Q: What surface of the target does this nanobody cover?
The target is a YhcH/YjgK/YiaL family protein from Oscillospiraceae: MVFDNMQNLARYHGLGERFRTALEWMAKADLTGAKSGDRLEIDGDNVFARYFEVDTHPAEGSMPEGHEHYADIQCLLEGEEAVGYALKAGRAPAKPYDPAGDIAFWDVPFSTIRLNPGDFYIVWPEDLHAPRIALGDPSPVRVLVVKVKLD
The starting nanobody is: QVQLQESGGGLVQAGGSLRLSCAASGGIDSINTMAWFRQAPGKAREFAAGIRTSDGSTDYEDSVKGRFTISRDNAKNTMYLQMNSLKPEDTAVYYCAASQLPSGWTLDVFSGYDYWGKGTQVTVSS

Structure prediction before any mutation:
């Protein structure tokens, strides 16, 4: 897992070519006119982004998720958010892997990490994350999710 | 800014039927999934039924399977829950939920949904 601020995107270019493409795009991204749910094209299915305007939800009852074929780069653009984090550590999912969504869910405890606007995290398949956790009552956030295909 | 409004709740006798509606408005062109969750008094909010907008595939909680049918009218942006053979244990507040997230494909996970209605009461008398 990586947790950092957008001022430091270039630090992670060495993760690989697709990560460099994603991080360079993020440094220059213009989201003017983007609507919630938009898919933003970067490099086909190898690297793409989704933009969301959604509400946070309580930590209680939330299940951390994991992926198999993509890494996530998730950035808080505006609002108040925490992310729940746990290592997969060989544990079996509580909700089985769905290849259509590249996702499964775990019924495991997680630690929360507070994001400020401009903070991002990178998670690999060995990382479980519970995004959009409310820090108090549910509230609106603007978020960017960049997917980086792992071979 | 997706907004969800439930309707169709009420009092019904055991063995009866109700049809719930959930009208979606605002930012709706990218909704990937919709679902019904229910909350009985003193219990956690639980999945009842869900539907994917892309292919119409559905999932149901075991206790409602064969009695409840979820459907969606894409032209009206309205989801329906037909509830037949109702039992007193179906008494709950029923909530409409929707998701726009690309990773939220699993229909029965509470934290996969980003938008919630205010709920509609269903009461089944013996």
């Amino acid at each position: 897992m990586v947790f950092d601020n957008m001022q430091n995107l270039a630090r992670y270019h060495g993760l690989g070519e697709r990560f460099r493409t994603a991080l360079e795009w993020m440094a220059k991204a213009d989201l003017t006119g983007a609507k919630s749910g938009d898919r933003l094209e970067i490099d086909g299915d190898n690297v793409f982004a989704r933009y969301f305007e959604v509400d946070t939800h309580p930590a209680e009852g939330s299940m951390p998720e994991g992926h198999e074929h993509y890494a996530d780069i998730q950035c808080l653009l505006e609002g108040e958010e925490a992310v729940g984090y746990a290592l997969k550590a060989g544990r079996a999912p509580a909700k089985p892997y769905d290849p259509a969504g590249d996702i499964a869910f775990w019924d495991v405890p997680f630690s929360t990490i507070r994001l400020n606007p401009g903070d991002f995290y990178i998670v690999w398949p060995e990382d479980l994350h519970a995004p959009r956790i409310a820090l108090g009552d549910p509230s609106p956030v603007r978020v960017l999710v960049v997917k980086v295909k792992l071979d | 800014q997706v907004q969800l409004q439930e309707s169709g709740g009420g009092l019904v006798q055991a063995g009866g039927s109700l049809r719930l509606s959930c009208a979606a408005s605002g930012g709706i062109d990218s909704i990937n999934t919709m679902a019904w969750f229910r909350q009985a008094p003193g219990k956690a909010r639980e999945f009842a039924a869900g539907i994917r907008t892309s292919d119409g595939s559905t999932d149901y909680e075991d206790s409602v399977k064969g009695r409840f049918t979820i459907s969606r009218d894409n032209a009206k942006n309205t989801m329906y829950l037909q509830m037949n053979s109702l039992k007193p244990e179906d008494t709950a507040v029923y909530y409409c939920a929707a998701s726009q997230l690309p990773s939220g494909w699993t229909l029965d996970v509470f934290s996969g949904y980003d938008y919630w209605g205010k709920g509609t009461q269903v009461t089944v008398s013996s």

A: Mainly through CDR3, it covers the target's strand around Val54, the following loop from His57 to Met63, and a patch including Lys95 and Phe105. Numbering is sequential along each chain, not an antibody scheme. All structures and binding outcomes here are computed predictions, not measurements.

Q: Does L101I, in CDR3, make a better or a worse binder?

A: Neither; it is predicted to stay comparable. Leu101 rests against the target's Phe52, while isoleucine finds no lasting contact, so that packing seems dispensable. The starting sequence remains the working design.

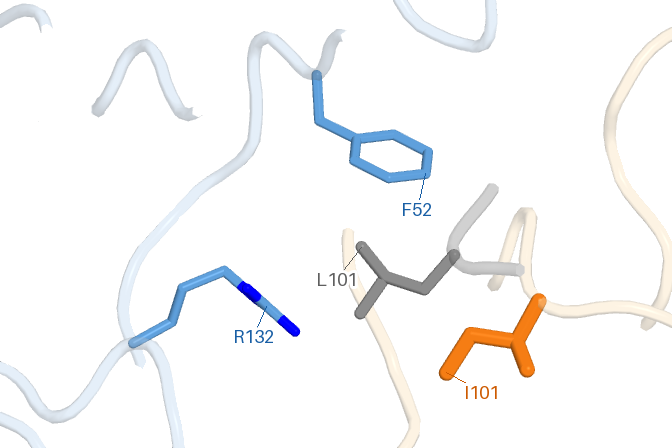
L101I near target Phe52 and Arg132, with the old side chain gray, the new one orange and target residues blue. Here and below, any dashes link polar atoms that lie close in one sampled model; the text follows the consensus of the predictions, so the two can differ.

Q: What does L101P do to target engagement?

A: It probably weakens it. Proline only grazes the target's Arg50 and Phe52. Since isoleucine gives up the Phe52 packing at no apparent cost, proline's constraint on the backbone is the likelier problem.

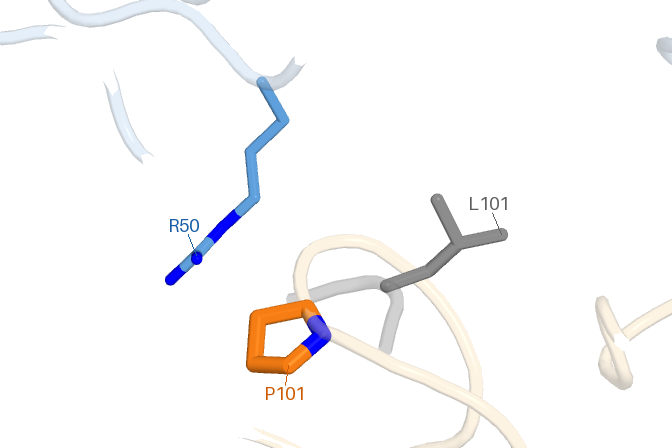
L101P near target Arg50, with the old binder laid onto the new pose.

Q: Does L101F+V109I bind more tightly than the working design?

A: No, it is predicted to bind far less tightly, with no reliable placement on the target. Val109, in CDR3, normally nestles against the target's Met63, Lys95 and Phe105. Both substitutions add bulk, and either could be responsible.

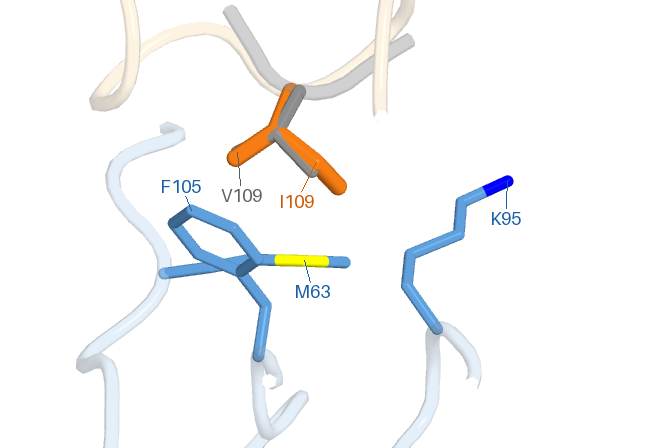
V109I near target Met63, Lys95 and Phe105.

Q: Which binds more tightly, Q100Y+L101S+S111A or the working design?

A: The working design, by a wide predicted margin; the variant has no convincing docked structure. Gln100 hydrogen-bonds to the target's Ser36 and Arg50, Leu101 meets its Phe52, and Ser111 hydrogen-bonds to its Met63 backbone. Alanine lacks serine's hydroxyl, but these CDR3 changes cannot be judged separately.

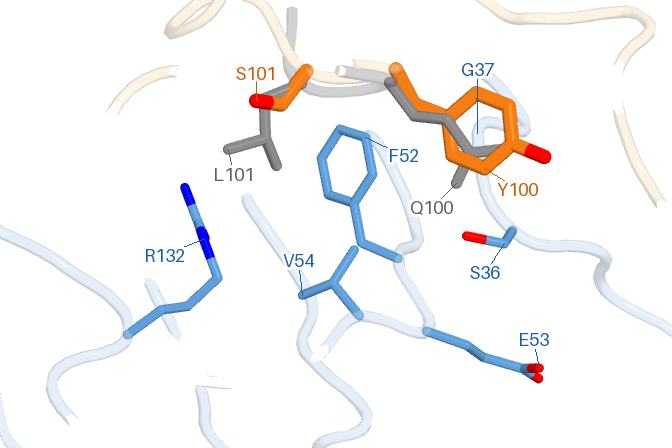
Q100Y and L101S near target Ser36, Phe52 and Val54.

Q: Is the binder better or worse with S30T+R52T?

A: Worse, in the prediction. In CDR1, threonine only brushes the target's Gly37, where Ser30 sits snugly. In CDR2, Arg52's faint contact with target Asp98 disappears. The binder shifts, gaining a hydrogen bond from Ser103 to Asp98 but losing packing on target Phe52 and Lys95, apparently a poor trade.

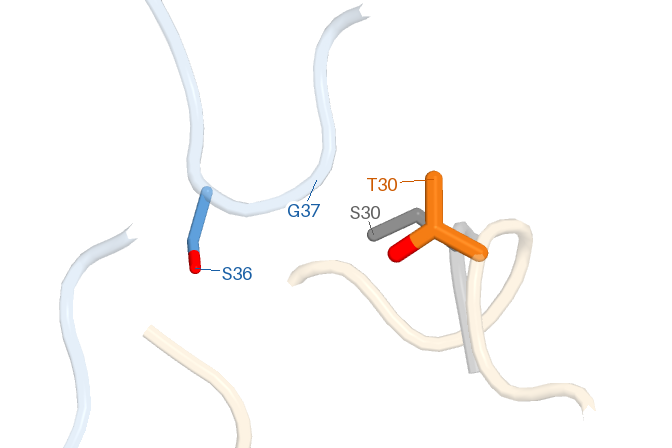
S30T near target Ser36 and Gly37.

Q: What is the consequence of V109F?

A: Probably much weaker engagement, as the complex can no longer be modelled with confidence. This substitution stands alone, so position 109 itself is sensitive. An aromatic ring may not fit where valine lies among the target's Met63, Lys95 and Phe105.

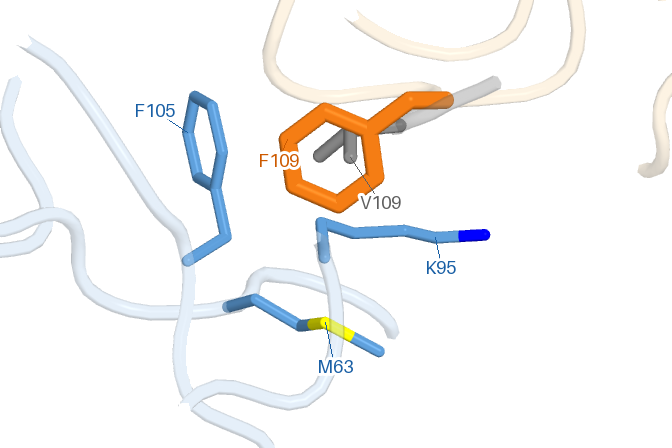
V109F near target Met63, Lys95 and Phe105.

Q: Does S103E+V109A tighten binding?

A: No, binding is predicted to be far weaker, and the binder's placement is uncertain. Alanine offers less hydrophobic surface than Val109, while glutamate brings negative charge to a CDR3 position that skims the target's Glu65 and Ile103. Either could hurt.

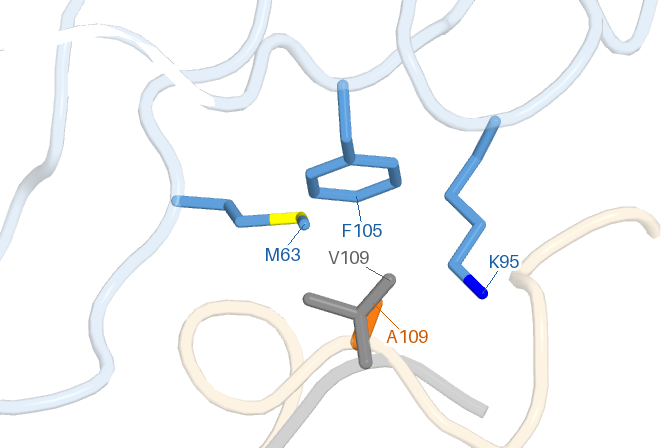
V109A near target Met63, Lys95 and Phe105.

Q: Between S111N and the working design, which binds more tightly?

A: The S111N variant, according to the prediction. Like serine, asparagine lies against the target's His57 and Ser62 and hydrogen-bonds to the Met63 backbone, but it also packs on Met63. A somewhat larger polar side chain seems to fill this spot better without giving up the bond. S111N enters the working design.

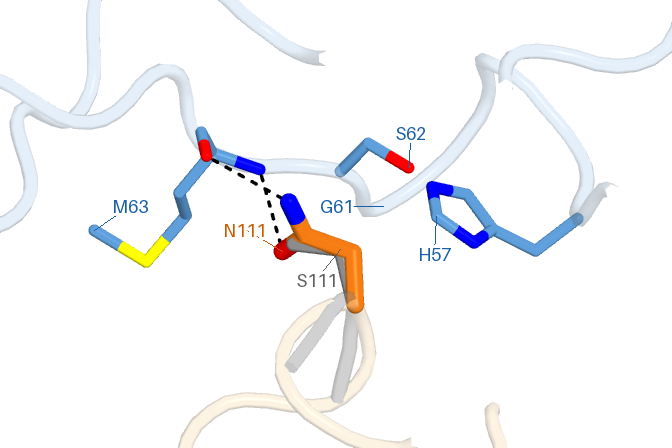
S111N near target His57, Gly61, Ser62 and Met63.

Q: Does W105L+F110L make a better or a worse binder?

A: A better one, as modelled, and both CDR3 substitutions carry forward. Binder position 105 trades contact with the target's Gly101 for its Phe105, and position 110 trades Pro58 for His57. The binder resettles: framework Arg45 reaches target Pro58, and the backbones of Asp114 and Trp116 hydrogen-bond to target Asp55. Meanwhile Thr106 leaves target Lys95, and Val109 leaves target Phe105. Replacing the aromatics may permit this seating, though neither substitution can be credited alone.

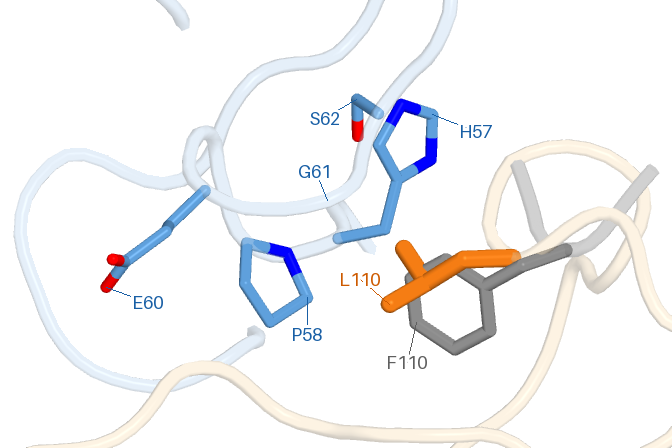
F110L near target His57, Pro58, Glu60, Gly61 and Ser62.

Q: How does L110K affect engagement?

A: It probably weakens it greatly, leaving no trustworthy bound arrangement. Leu110 lies against the target's His57. A long, charged lysine may be poorly accommodated against this loop, even with the target's acidic Glu60 nearby.

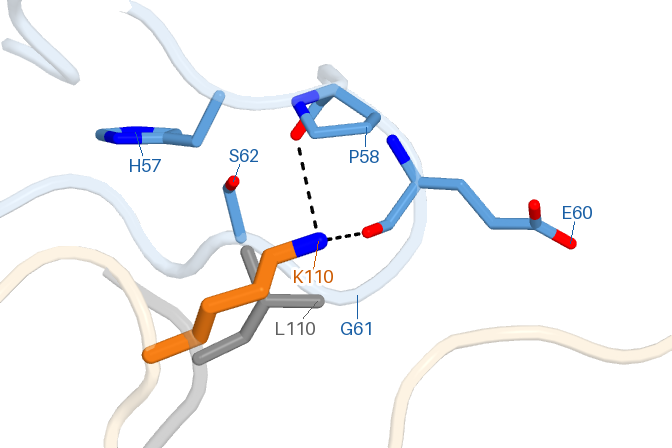
L110K near target His57, Pro58, Glu60, Gly61 and Ser62.

Q: Does L101P+L105W+L110Y bind more tightly than the working design?

A: No, far less tightly in the prediction. Pro101 swaps packing on target Phe52 for a backbone hydrogen bond to Arg50. Trp105 leaves target Phe105 for the stretch from Asp98 to Ile103, and Tyr110 spans target His57 and Pro58. But the framework loses its hold through Arg45 on target Pro58, and through Trp116 on Asp55 and Pro138. Those losses may outweigh the new loop contacts.

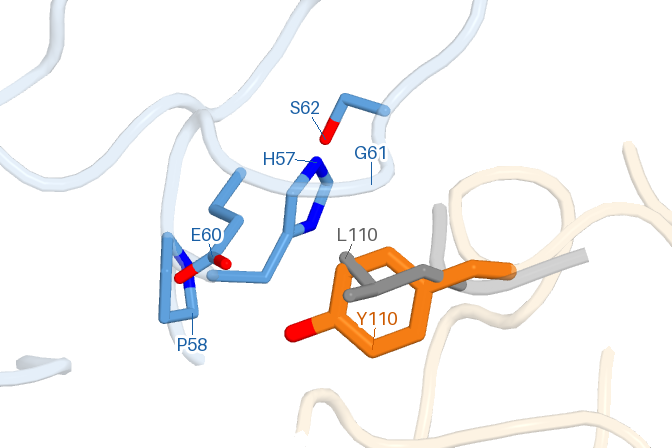
L110Y near target His57, Pro58, Glu60, Gly61 and Ser62.

Q: Which binds more tightly, L101V+L105F or the working design?

A: The working design is expected to. Val101 loses the target's Phe52, and the binder's new phenylalanine only grazes Asp98, whereas Leu105 packs on target Phe105. Val109 regains that ring and Tyr115 hydrogen-bonds to target Ser36, but this apparently does not compensate.

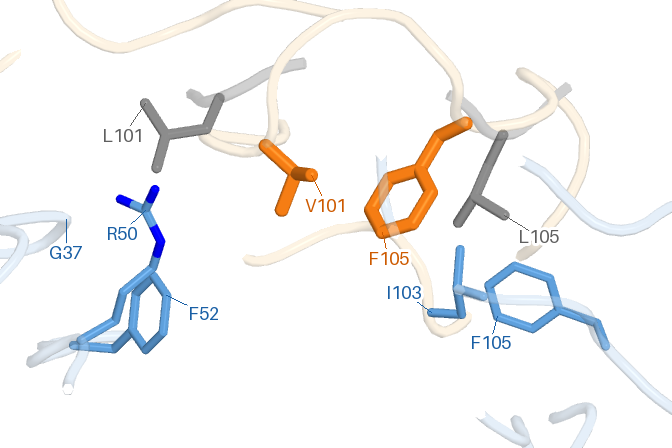
L101V and L105F near target Arg50, Phe52, Ile103 and Phe105.

Q: Is T33L+Q100L+L110P a change for better or worse?

A: For the better, as predicted, and all three join the working design. Position 33, in CDR1, and position 100 make no lasting target contact before or after. Pro110 settles on the target's Pro58 and Gly61, whereas leucine meets His57. Framework Arg45 gains a salt bridge with target Asp137, and Trp116 gains packing on Pro58. Proline may suit this loop by being compact and rigid, but the leucines could contribute indirectly.

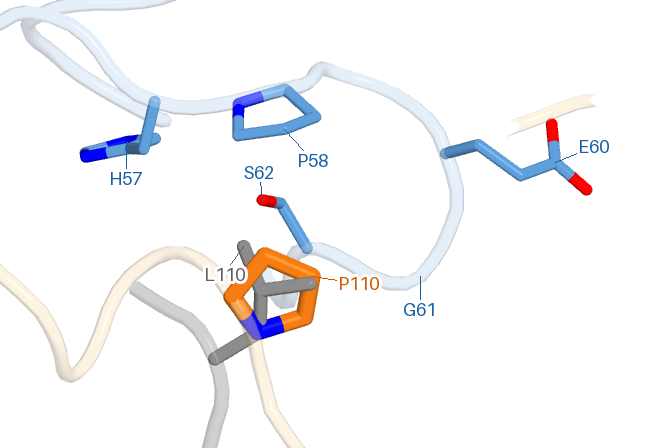
L110P near target His57, Pro58, Glu60, Gly61 and Ser62.

Q: What happens to engagement with L105W+N111G?

A: It is probably much weaker. Tryptophan still packs on the target's Phe105, and Leu101 regains its Phe52. Glycine, however, only skims target His57 and Arg132, giving up asparagine's packing and its hydrogen bond to Met63. Pro110 also leaves target Pro58. Removing the side chain at 111 is the likelier cause, though it is not tested alone.

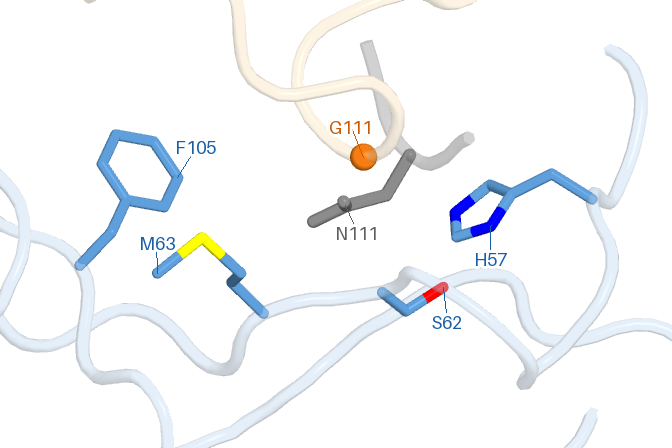
N111G near target His57, Ser62, Met63 and Phe105.

Q: Does P110G+N111S+D114L bind more tightly?

A: No, predicted binding falls sharply, with no dependable docking. Glycine removes the ring that rests on the target's Pro58 and Gly61, serine reverses the favorable S111N, and leucine replaces Asp114, which lies on target Val54 and pairs backbones with Asp55. Their separate effects are unknown.

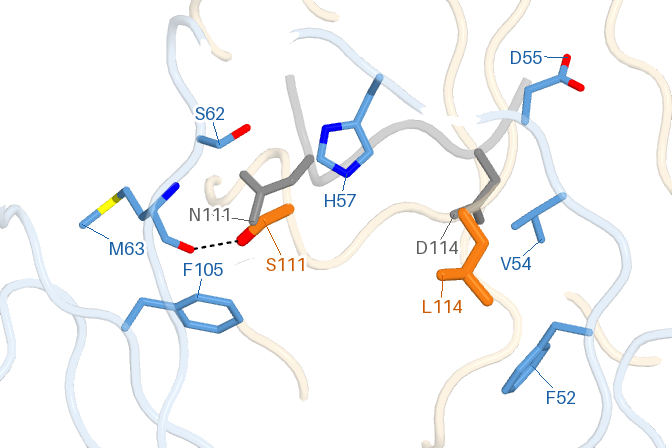
N111S and D114L near target Val54, Asp55, His57, Ser62 and Met63.

Q: Compare S103E+L105F+P110V with the working design: which binds more tightly?

A: The working design, in the prediction. Val110 keeps the target's Pro58 and Gly61, phenylalanine keeps its Phe105, and position 103 goes from brushing that ring to brushing Asp98. Binder Asp108 gains a salt bridge with target Lys95, but Arg45 loses its own with Asp137. That exchange, or glutamate's proximity to an aspartate, may explain the decline.

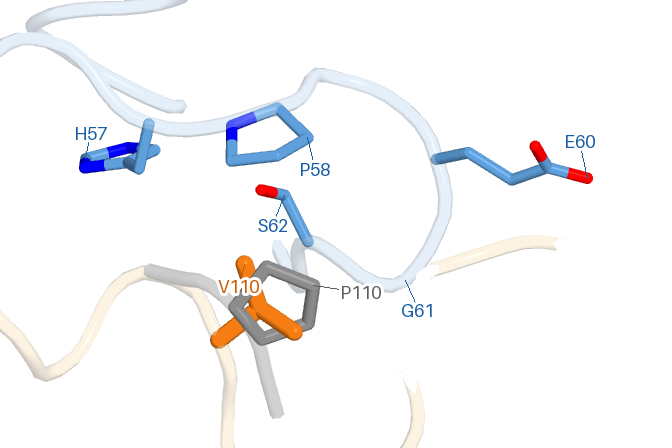
P110V near target His57, Pro58, Glu60, Gly61 and Ser62.

Q: Does P110A make a better or a worse binder?

A: A worse one, as modelled. Alanine stays against the target's Gly61 and adds a backbone hydrogen bond to it, but no longer packs on Pro58. This single substitution suggests that proline's packing, its rigidity, or both are worth more than the added bond.

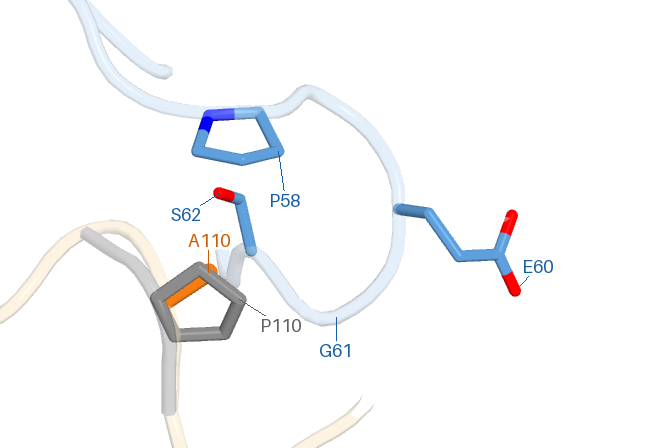
P110A near target Pro58, Glu60, Gly61 and Ser62.

Q: What is the consequence of L105V+P110Q+D114M?

A: Probably far weaker engagement. Val105 leaves the target's Phe105 and just grazes Asp98. Gln110 replaces proline's packing with hydrogen bonds to target Ser62 and the backbones of Pro58 and Glu60. Met114 keeps aspartate's contacts and adds target Phe52. The binder shifts toward target Lys95, while Arg45 loses Asp137 and Pro138, and Trp116 loses Pro58. Again, new CDR3 contacts seem unable to offset lost framework ones.

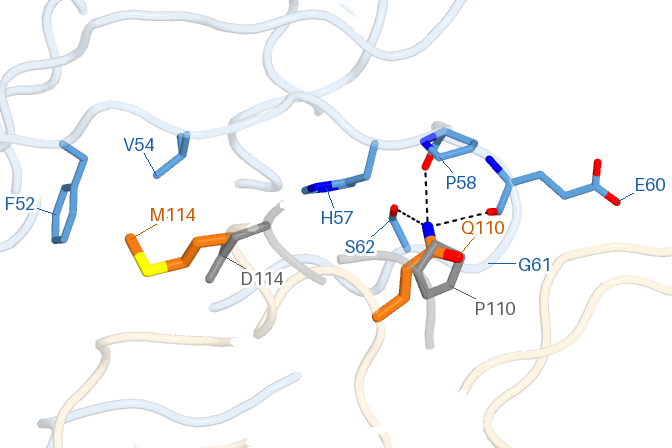
P110Q and D114M near target Phe52, Val54, Pro58, Glu60 and Ser62.

Q: Which design is best overall?

A: The one carrying T33L+Q100L+W105L+F110P+S111N. It is predicted to bind far better than the starting nanobody, with a confidently modelled interface.
Its sequence is: QVQLQESGGGLVQAGGSLRLSCAASGGIDSINLMAWFRQAPGKAREFAAGIRTSDGSTDYEDSVKGRFTISRDNAKNTMYLQMNSLKPEDTAVYYCAASLLPSGLTLDVPNGYDYWGKGTQVTVSS

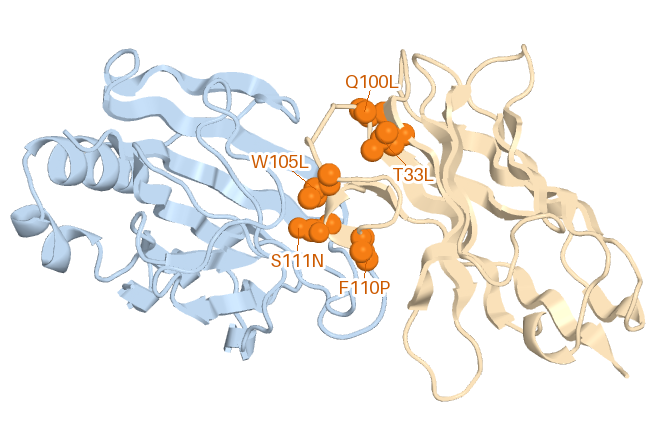
The whole final complex, with the target pale blue, the binder pale orange and side chains that differ from the start as orange spheres.

Q: What does this target want from a binder?

A: The predictions favor a close fit of CDR3 to the target's loop from His57 to Met63: a compact, rigid proline at 110 against Pro58 and Gly61, a polar asparagine at 111 that packs and hydrogen-bonds to the Met63 backbone, and a small hydrophobic valine at 109 against Met63. Leucine at 105 suits target Phe105, though it is never tested alone.

They also favor a hold on the target's strand, where binder Asp114, Tyr115 and Trp116 hydrogen-bond to Glu53 and Asp55, largely through backbone atoms. The framework completes the interface, with Ala44 against target Glu60, Arg45 salt-bridged to Asp137, and both Arg45 and the aromatic Trp116 on Pro58 and Pro138.

They disfavor phenylalanine at 109, lysine or alanine at 110, proline at 101 and, less certainly, glycine at 111. Extra CDR3 contacts are not expected to help when they come at the cost of the framework's grip.